Changes to a minibinder against a Nannocystis protein

The target was the putative polyhydroxyalkanoic acid system protein from Nannocystis.

Target sequence: MPKINLSRNHSLEPAVIKERITTLGAKLQEKYQAKTSWADDRTLNVKGTGVEGKLVISDNKVDVNLDLGFMLTPLKGKIEETLGKELEKLTAAS

Starting binder sequence: SEERRELRRKLRIAAEVFRKFARKYRDARVLGAFAMLQFIYVILGVPEELFEALFRHLREDGGFSRREVEDFRRLLEEFVRRVKQ

The two are predicted to dock like this:
Amino acid sequence: MPKINLSRNHSLEPAVIKERITTLGAKLQEKYQAKTSWADDRTLNVKGTGVEGKLVISDNKVDVNLDLGFMLTPLKGKIEETLGKELEKLTAAS
Amino acid sequence: SEERRELRRKLRIAAEVFRKFARKYRDARVLGAFAMLQFIYVILGVPEELFEALFRHLREDGGFSRREVEDFRRLLEEFVRRVKQ
């Protein structure tokens, strides 16, 4: 079972990064039919067709941990690349 | 919106093609693979060219028979053809 683990540094205030991750959650629901739910103030659970995982906010970084189901295994590289670009945008200082 | 209308069109086609190929099978794994292939194409936007790796994966690692994978390929081909019409 392949895994995707990404981490990006950020220097954003807690409310800012949480708002950006909330916006990302809405995009995942609209574009990819994935369901998201906050487990606590720092952990967004993500469950989509063939993928399950979480985004975790720390003071200075965001971590993404996904488990890919059998059917998405050959697509790991594409998913990782796309997610990495999204995470870079999400953590960018403004 | 135009994007929503186009998605609804593709999902209608997906349901029709699924029903055609799913009639041969009662195995939930096979039915799930049919639906997942259509999801990968329409929702995840994976181009048709990348599906050979998926078919190989289904055959080699998924425990699906040669006949089943042939039907997966036929389903995708018909689905893509109808979407492009």
């Amino acid at each position: 079972m392949p895994k995707i683990n990404l981490s990006r540094n950020h220097s954003l205030e807690p409310a800012v990064i949480k708002e950006r991750i909330t916006t990302l959650g809405a995009k995942l629901q609209e574009k990819y039919q994935a369901k998201t739910s906050w487990a606590d103030d720092r952990t967004l659970n993500v469950k989509g067709t063939g993928v399950e995982g979480k985004l975790v906010i720390s003071d200075n970084k965001v971590d993404v941990n996904l488990d890919l189901g059998f059917m998405l295994t050959p697509l790991k590289g594409k998913i990782e690349e796309t997610l990495g670009k999204e995470l870079e945008k999400l953590t960018a200082a403004s | 919106s135009e994007e929503r209308r186009e998605l609804r069109r593709k999902l209608r086609i997906a349901a029709e093609v699924f029903r055609k190929f799913a009639r041969k099978y009662r195995d939930a794994r096979v039915l799930g693979a049919f639906a997942m292939l259509q999801f990968i194409y329409v929702i995840l936007g994976v181009p048709e060219e990348l599906f050979e790796a998926l078919f190989r994966h289904l055959r080699e690692d998924g425990g699906f028979s040669r006949r089943e994978v042939e039907d997966f390929r036929r389903l995708l081909e018909e689905f893509v053809r109808r979407v492009k019409q």

All structures, and all verdicts on whether a change strengthened, weakened or maintained binding, were computed rather than measured.

Leu37Asn made predicted binding much weaker than that of the starting design, which remained the incumbent. Leu37, in the binder's second helix, had rested against target Met71, and the variant could not be placed reliably on the target. A polar amide was probably a poor partner for the oily methionine side chain.

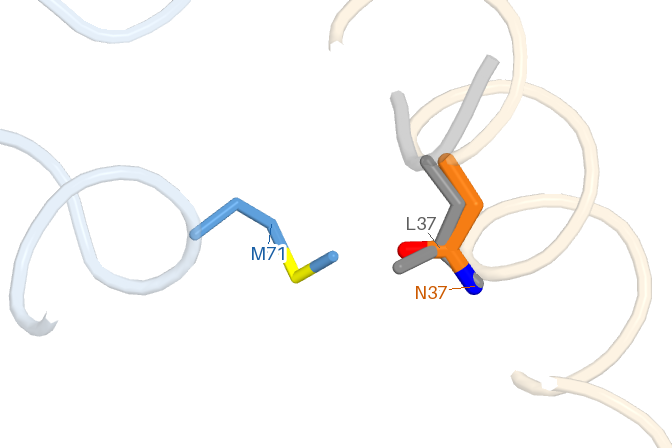
Leu37Asn is shown beside target Met71, with the old side chain in gray, the new one in orange and the target in blue. These views use one predicted model apiece and draw its polar contacts as dashes; a bond that most other predictions lack is treated as absent in the text.

Leu50Asp was expected to help greatly, and the variant became the incumbent. Leu50, in the binder's third helix, had made no lasting contact, whereas the aspartate lay against target Lys78 and formed a salt bridge with it. Pairing opposite charges may have supplied the gain in this design, even as binder Leu58 lost contact with target Phe70.

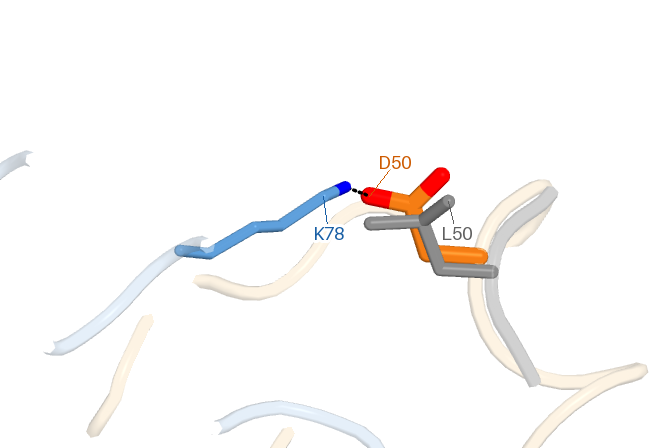
Leu50Asp is shown with target Lys78.

With Leu44Tyr + Val83Ala, predicted binding was stronger, and both changes were kept. Leu44, in the second helix, had only grazed target Tyr32 and Leu72. The tyrosine settled against both, reached target Thr49 and hydrogen-bonded to its backbone, while binder Leu54 gained contact with target Leu75. Position 83, in the fourth helix, stayed out of the interface, so the tyrosine's ring and hydroxyl were the likelier cause, although the changes were not separated.

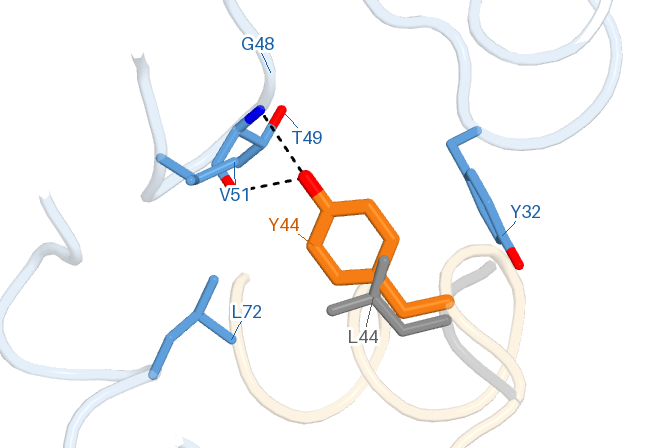
Leu44Tyr is shown among target Tyr32, Thr49 and Leu72.

Leu37Gly + Leu58Tyr + Asp61Glu was expected to hurt badly and was dropped. Binder Leu37 and the third helix's Leu58 had both leaned on target Met71, while binder Asp61 had brushed target Phe70. No dependable complex emerged. Glycine removed a side chain and tends to loosen helices, and tyrosine may have crowded the methionine, but the blame could not be divided.

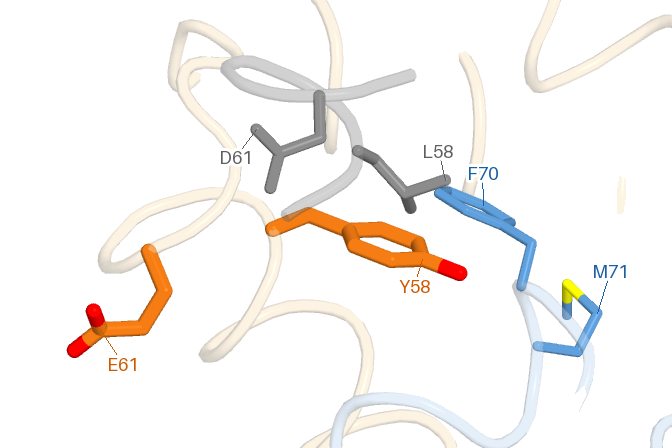
Leu58Tyr and Asp61Glu are shown near target Phe70 and Met71.

Phe39Asn + Ile43Trp, both in the second helix, gave much weaker predicted binding and was discarded. Binder Phe39 had lain against target Thr49, which the asparagine hardly reached. The tryptophan kept the isoleucine's contact with target Gln33 but not with Tyr32, and binder Met36 parted from target Leu72. The pair appeared to thin out the nonpolar packing along this helix.

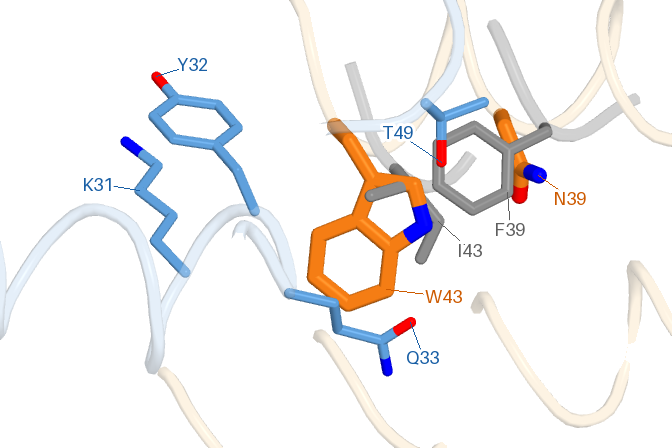
Phe39Asn and Ile43Trp are shown with target Tyr32, Gln33 and Thr49.

After Ile40Lys + Tyr44Phe, predicted binding was far weaker, so the incumbent stood. Ile40, in the second helix, had met target Leu72, and the variant had no trustworthy bound arrangement. Lysine brought a charge to a hydrophobic contact, while phenylalanine lacked the hydroxyl for bonding to the backbone of target Thr49. Either could have contributed.

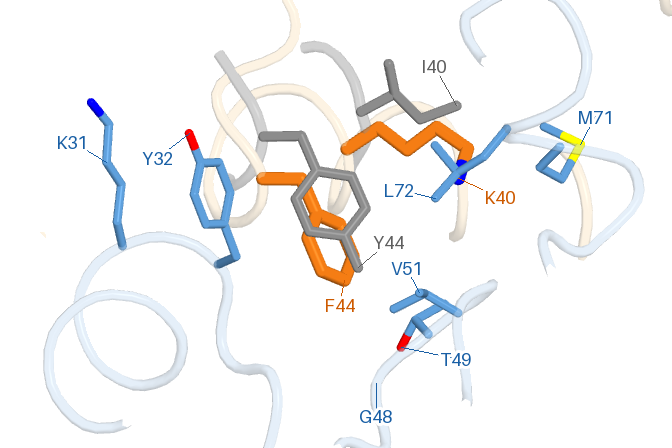
Ile40Lys and Tyr44Phe are shown among target Tyr32, Thr49, Met71 and Leu72.

Asp50Leu + Asp61Glu + Phe72Met left predicted binding about the same and was not adopted. Binder Leu50 gave up the salt bridge but lay against target Leu75 and Lys78. The longer Glu61 made fuller contact with target Phe70 than aspartate had, and binder position 72, in the fourth helix, remained outside the interface. The added packing may have offset the lost charge pair, which was evidently dispensable in this combination.

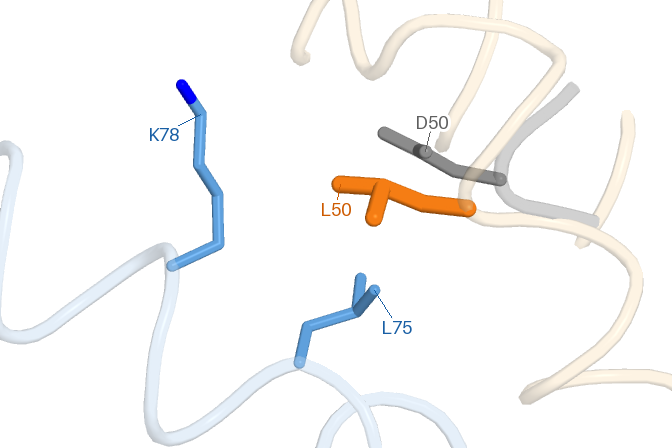
Asp50Leu is shown beside target Leu75 and Lys78.

His57Ala was expected to hurt severely and was rejected. From the third helix, the histidine had hydrogen-bonded to the backbone of target Phe70 and nestled against target Phe70, Thr73 and Pro74. A methyl group could supply neither that bond nor the ring's surface, which probably explained why the variant found no convincing position on the target.

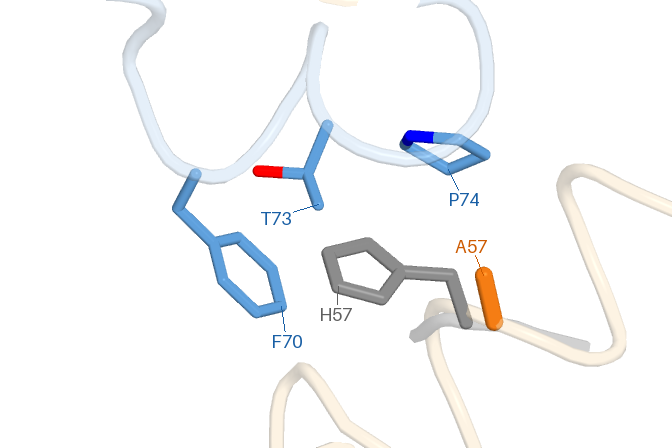
His57Ala is overlaid on the incumbent's pose, with target Phe70, Thr73 and Pro74.

Leu54Lys + Leu58Asp weakened predicted binding greatly and was set aside. In the third helix, Leu54 had covered target Pro74 and Leu75, and Leu58 had met target Met71. The variant could not be modelled reliably in the complex, plausibly because charged groups are costly to bury against nonpolar side chains.

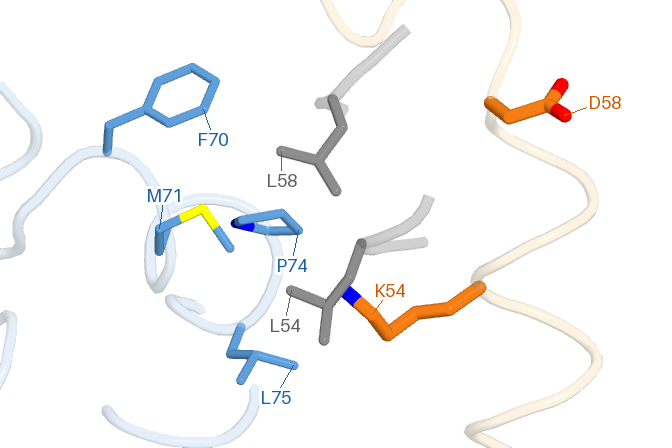
Leu54Lys and Leu58Asp are overlaid on the incumbent's pose, near target Met71, Pro74 and Leu75.

Ala22Ser + Leu76Phe + Phe79Leu strengthened predicted binding, and all three changes passed into the incumbent. Position 22 in the binder's first helix and positions 76 and 79 in its fourth had no persistent target contact before or after, and binder Leu54 lost contact with target Leu75. The contacts did not explain the gain, though altered packing within the binder was a possibility.

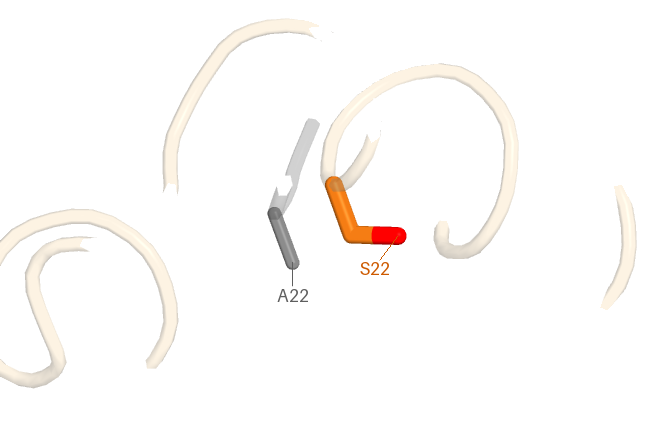
Ala22Ser is shown with no target residue near enough to draw.

For Leu37Val + Ala53Met + His57Ile, predicted binding was much weaker, and nothing was kept. Ala53, in the third helix, had only skimmed target Pro74, and the variant's placement was uncertain. Shortening the side chain facing target Met71 and removing the histidine that bonded to target Phe70 echoed earlier losses, so the effect of the new methionine remained unknown.

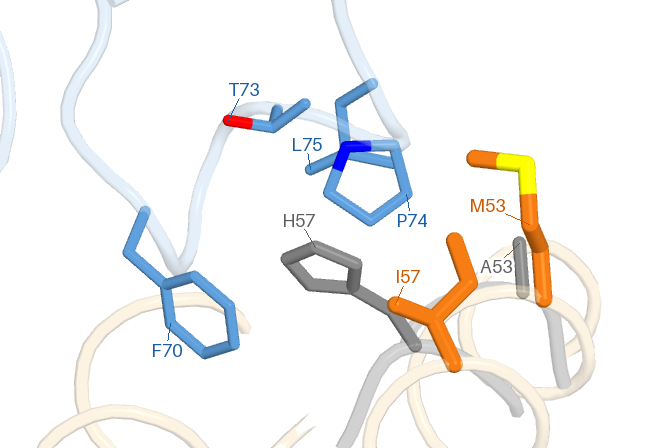
Ala53Met and His57Ile are overlaid on the incumbent's pose, with target Phe70, Thr73 and Pro74.

Arg4Glu + Leu54Tyr + Leu58Lys was expected to hurt greatly and was dropped. Arg4, in the first helix, had made glancing contact with target Glu30, while the leucines had met target Pro74 and Met71. No credible binding arrangement remained. Repulsion between glutamates, a bulky ring at the proline and a charge beside the methionine were all possible causes.

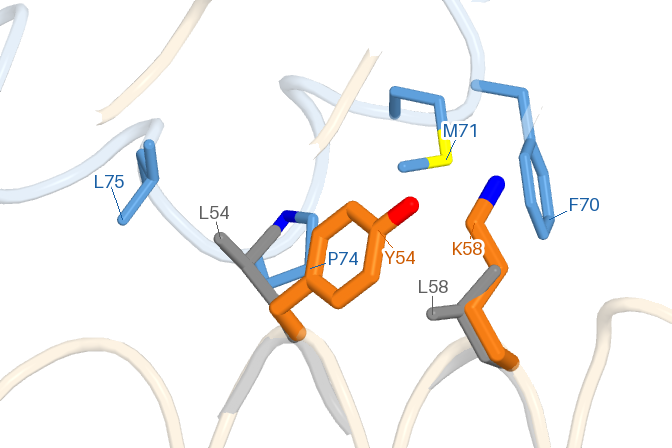
Leu54Tyr and Leu58Lys are overlaid on the incumbent's pose, near target Phe70, Met71 and Pro74.

Val46Leu + Leu58Ile produced far weaker predicted binding, leaving the incumbent in place. Position 46, in the loop after the second helix, still met target Leu75, and position 58 still met target Met71. Binder Ile40 even gained contact with target Met71, as did binder Asp50 with target Leu75. These contacts did not account for the loss, but preserving hydrophobic character was clearly not enough.

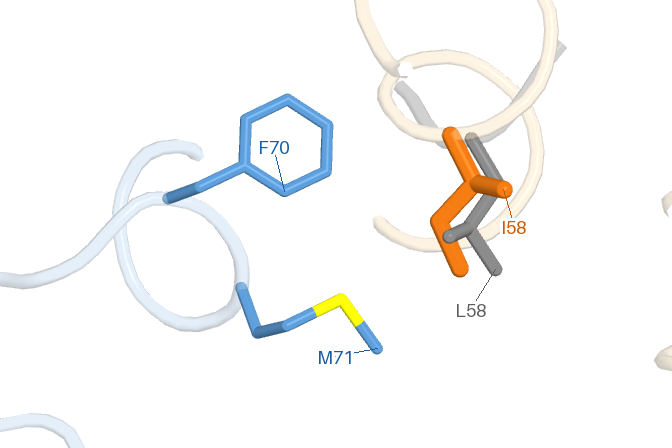
Leu58Ile is shown beside target Phe70 and Met71.

Phe39Trp + Ile43Phe was expected to hurt and was not retained. The tryptophan held on to target Thr49 and added target Gln33, while the phenylalanine kept Gln33 but lost target Tyr32. Both variants with an aromatic residue at binder position 43 lost that contact, suggesting that isoleucine fitted better, although each also changed position 39.

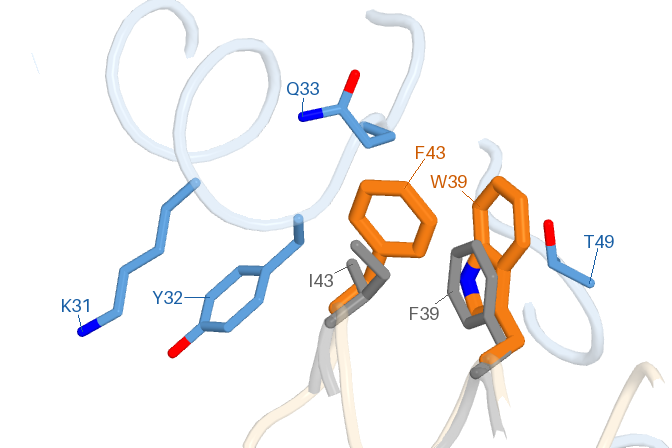
Phe39Trp and Ile43Phe are shown with target Tyr32, Gln33 and Thr49.

With Phe39Leu alone, predicted binding was weaker, so the phenylalanine stayed. Leucine still reached target Thr49, but binder Tyr44 no longer packed against that residue. The broader, flat ring may have helped seat both binder side chains around the threonine.

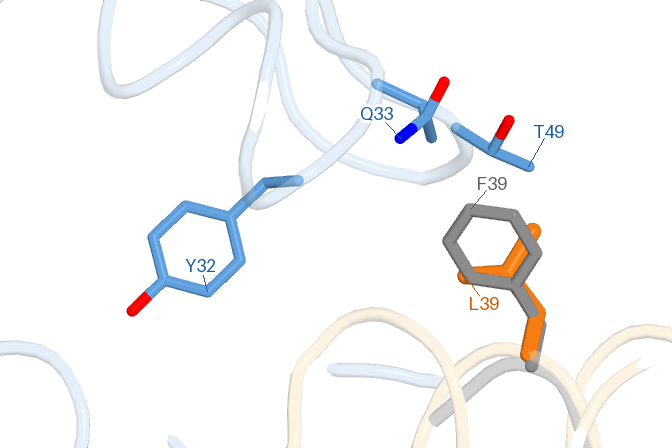
Phe39Leu is shown near target Tyr32, Gln33 and Thr49.

Tyr44Met made predicted binding much weaker and was rejected. Methionine kept contact with target Leu72 but lost target Tyr32 and Thr49, including the backbone hydrogen bond, and binder Ile43 parted from target Gln33. This single change supported the tyrosine's importance, though it did not distinguish the ring's contribution from the hydroxyl's.

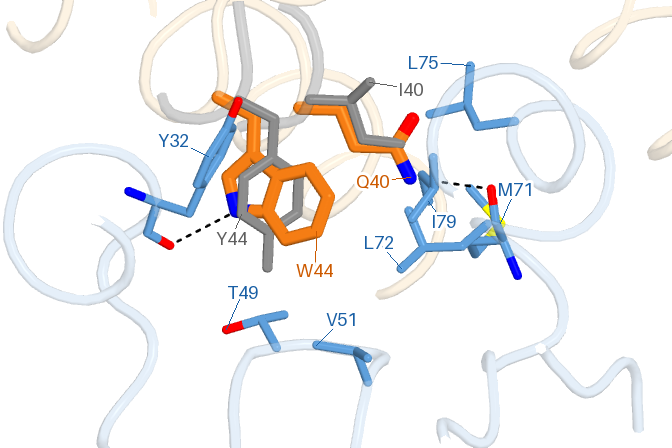
Ile40Gln and Tyr44Trp are shown among target Tyr32, Thr49, Leu72 and Leu75.



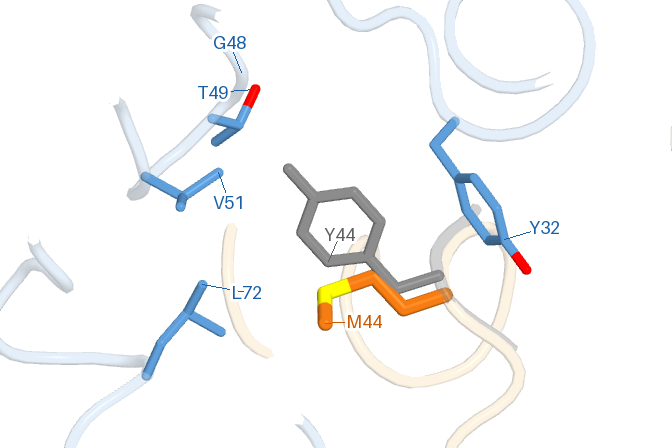
Tyr44Met is shown with target Tyr32, Thr49 and Leu72.

Ile40Gln + Tyr44Trp, tried just before Tyr44Met on the same incumbent, was expected to hurt badly and was discarded. The variant had no reliable placement. Glutamine put a polar group where isoleucine had met target Leu72, and the larger tryptophan probably could not reproduce the tyrosine's bond to target Thr49.

The best design overall carried Ala22Ser + Leu44Tyr + Leu50Asp + Leu76Phe + Phe79Leu + Val83Ala. Its predicted binding was much stronger than at the start, and its interface was modelled with confidence.

Final binder sequence: SEERRELRRKLRIAAEVFRKFSRKYRDARVLGAFAMLQFIYVIYGVPEEDFEALFRHLREDGGFSRREVEDFRRLFEELVRRAKQ

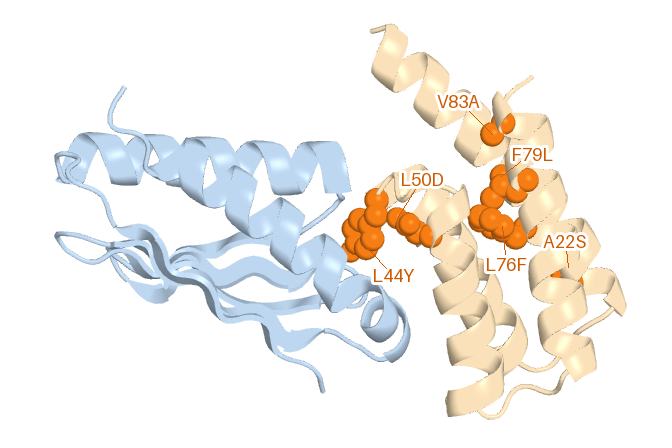
The final complex is shown with the target in pale blue, the binder in pale orange and side chains that differ from the start as orange spheres.

The predictions favored a largely hydrophobic face on the binder's second and third helices: Leu37 and Leu58 against target Met71, Ile40 against target Leu72, Phe39 against target Thr49, Ile43 against target Tyr32 and Gln33, and Leu54 against target Pro74. Binder Met36, never varied, and the loop's Val46 completed that face. They also favored rings that both packed and hydrogen-bonded to the target backbone, namely Tyr44 at target Thr49 and His57 at target Phe70. Aspartate at binder position 50 suited target Lys78, although leucine did about as well alongside other changes. They disfavored variants that put polar or charged residues into the hydrophobic face, replaced Phe39, Tyr44 or His57, or enlarged Ile43, and even a conservative pair of changes at positions 46 and 58 was expected to hurt greatly.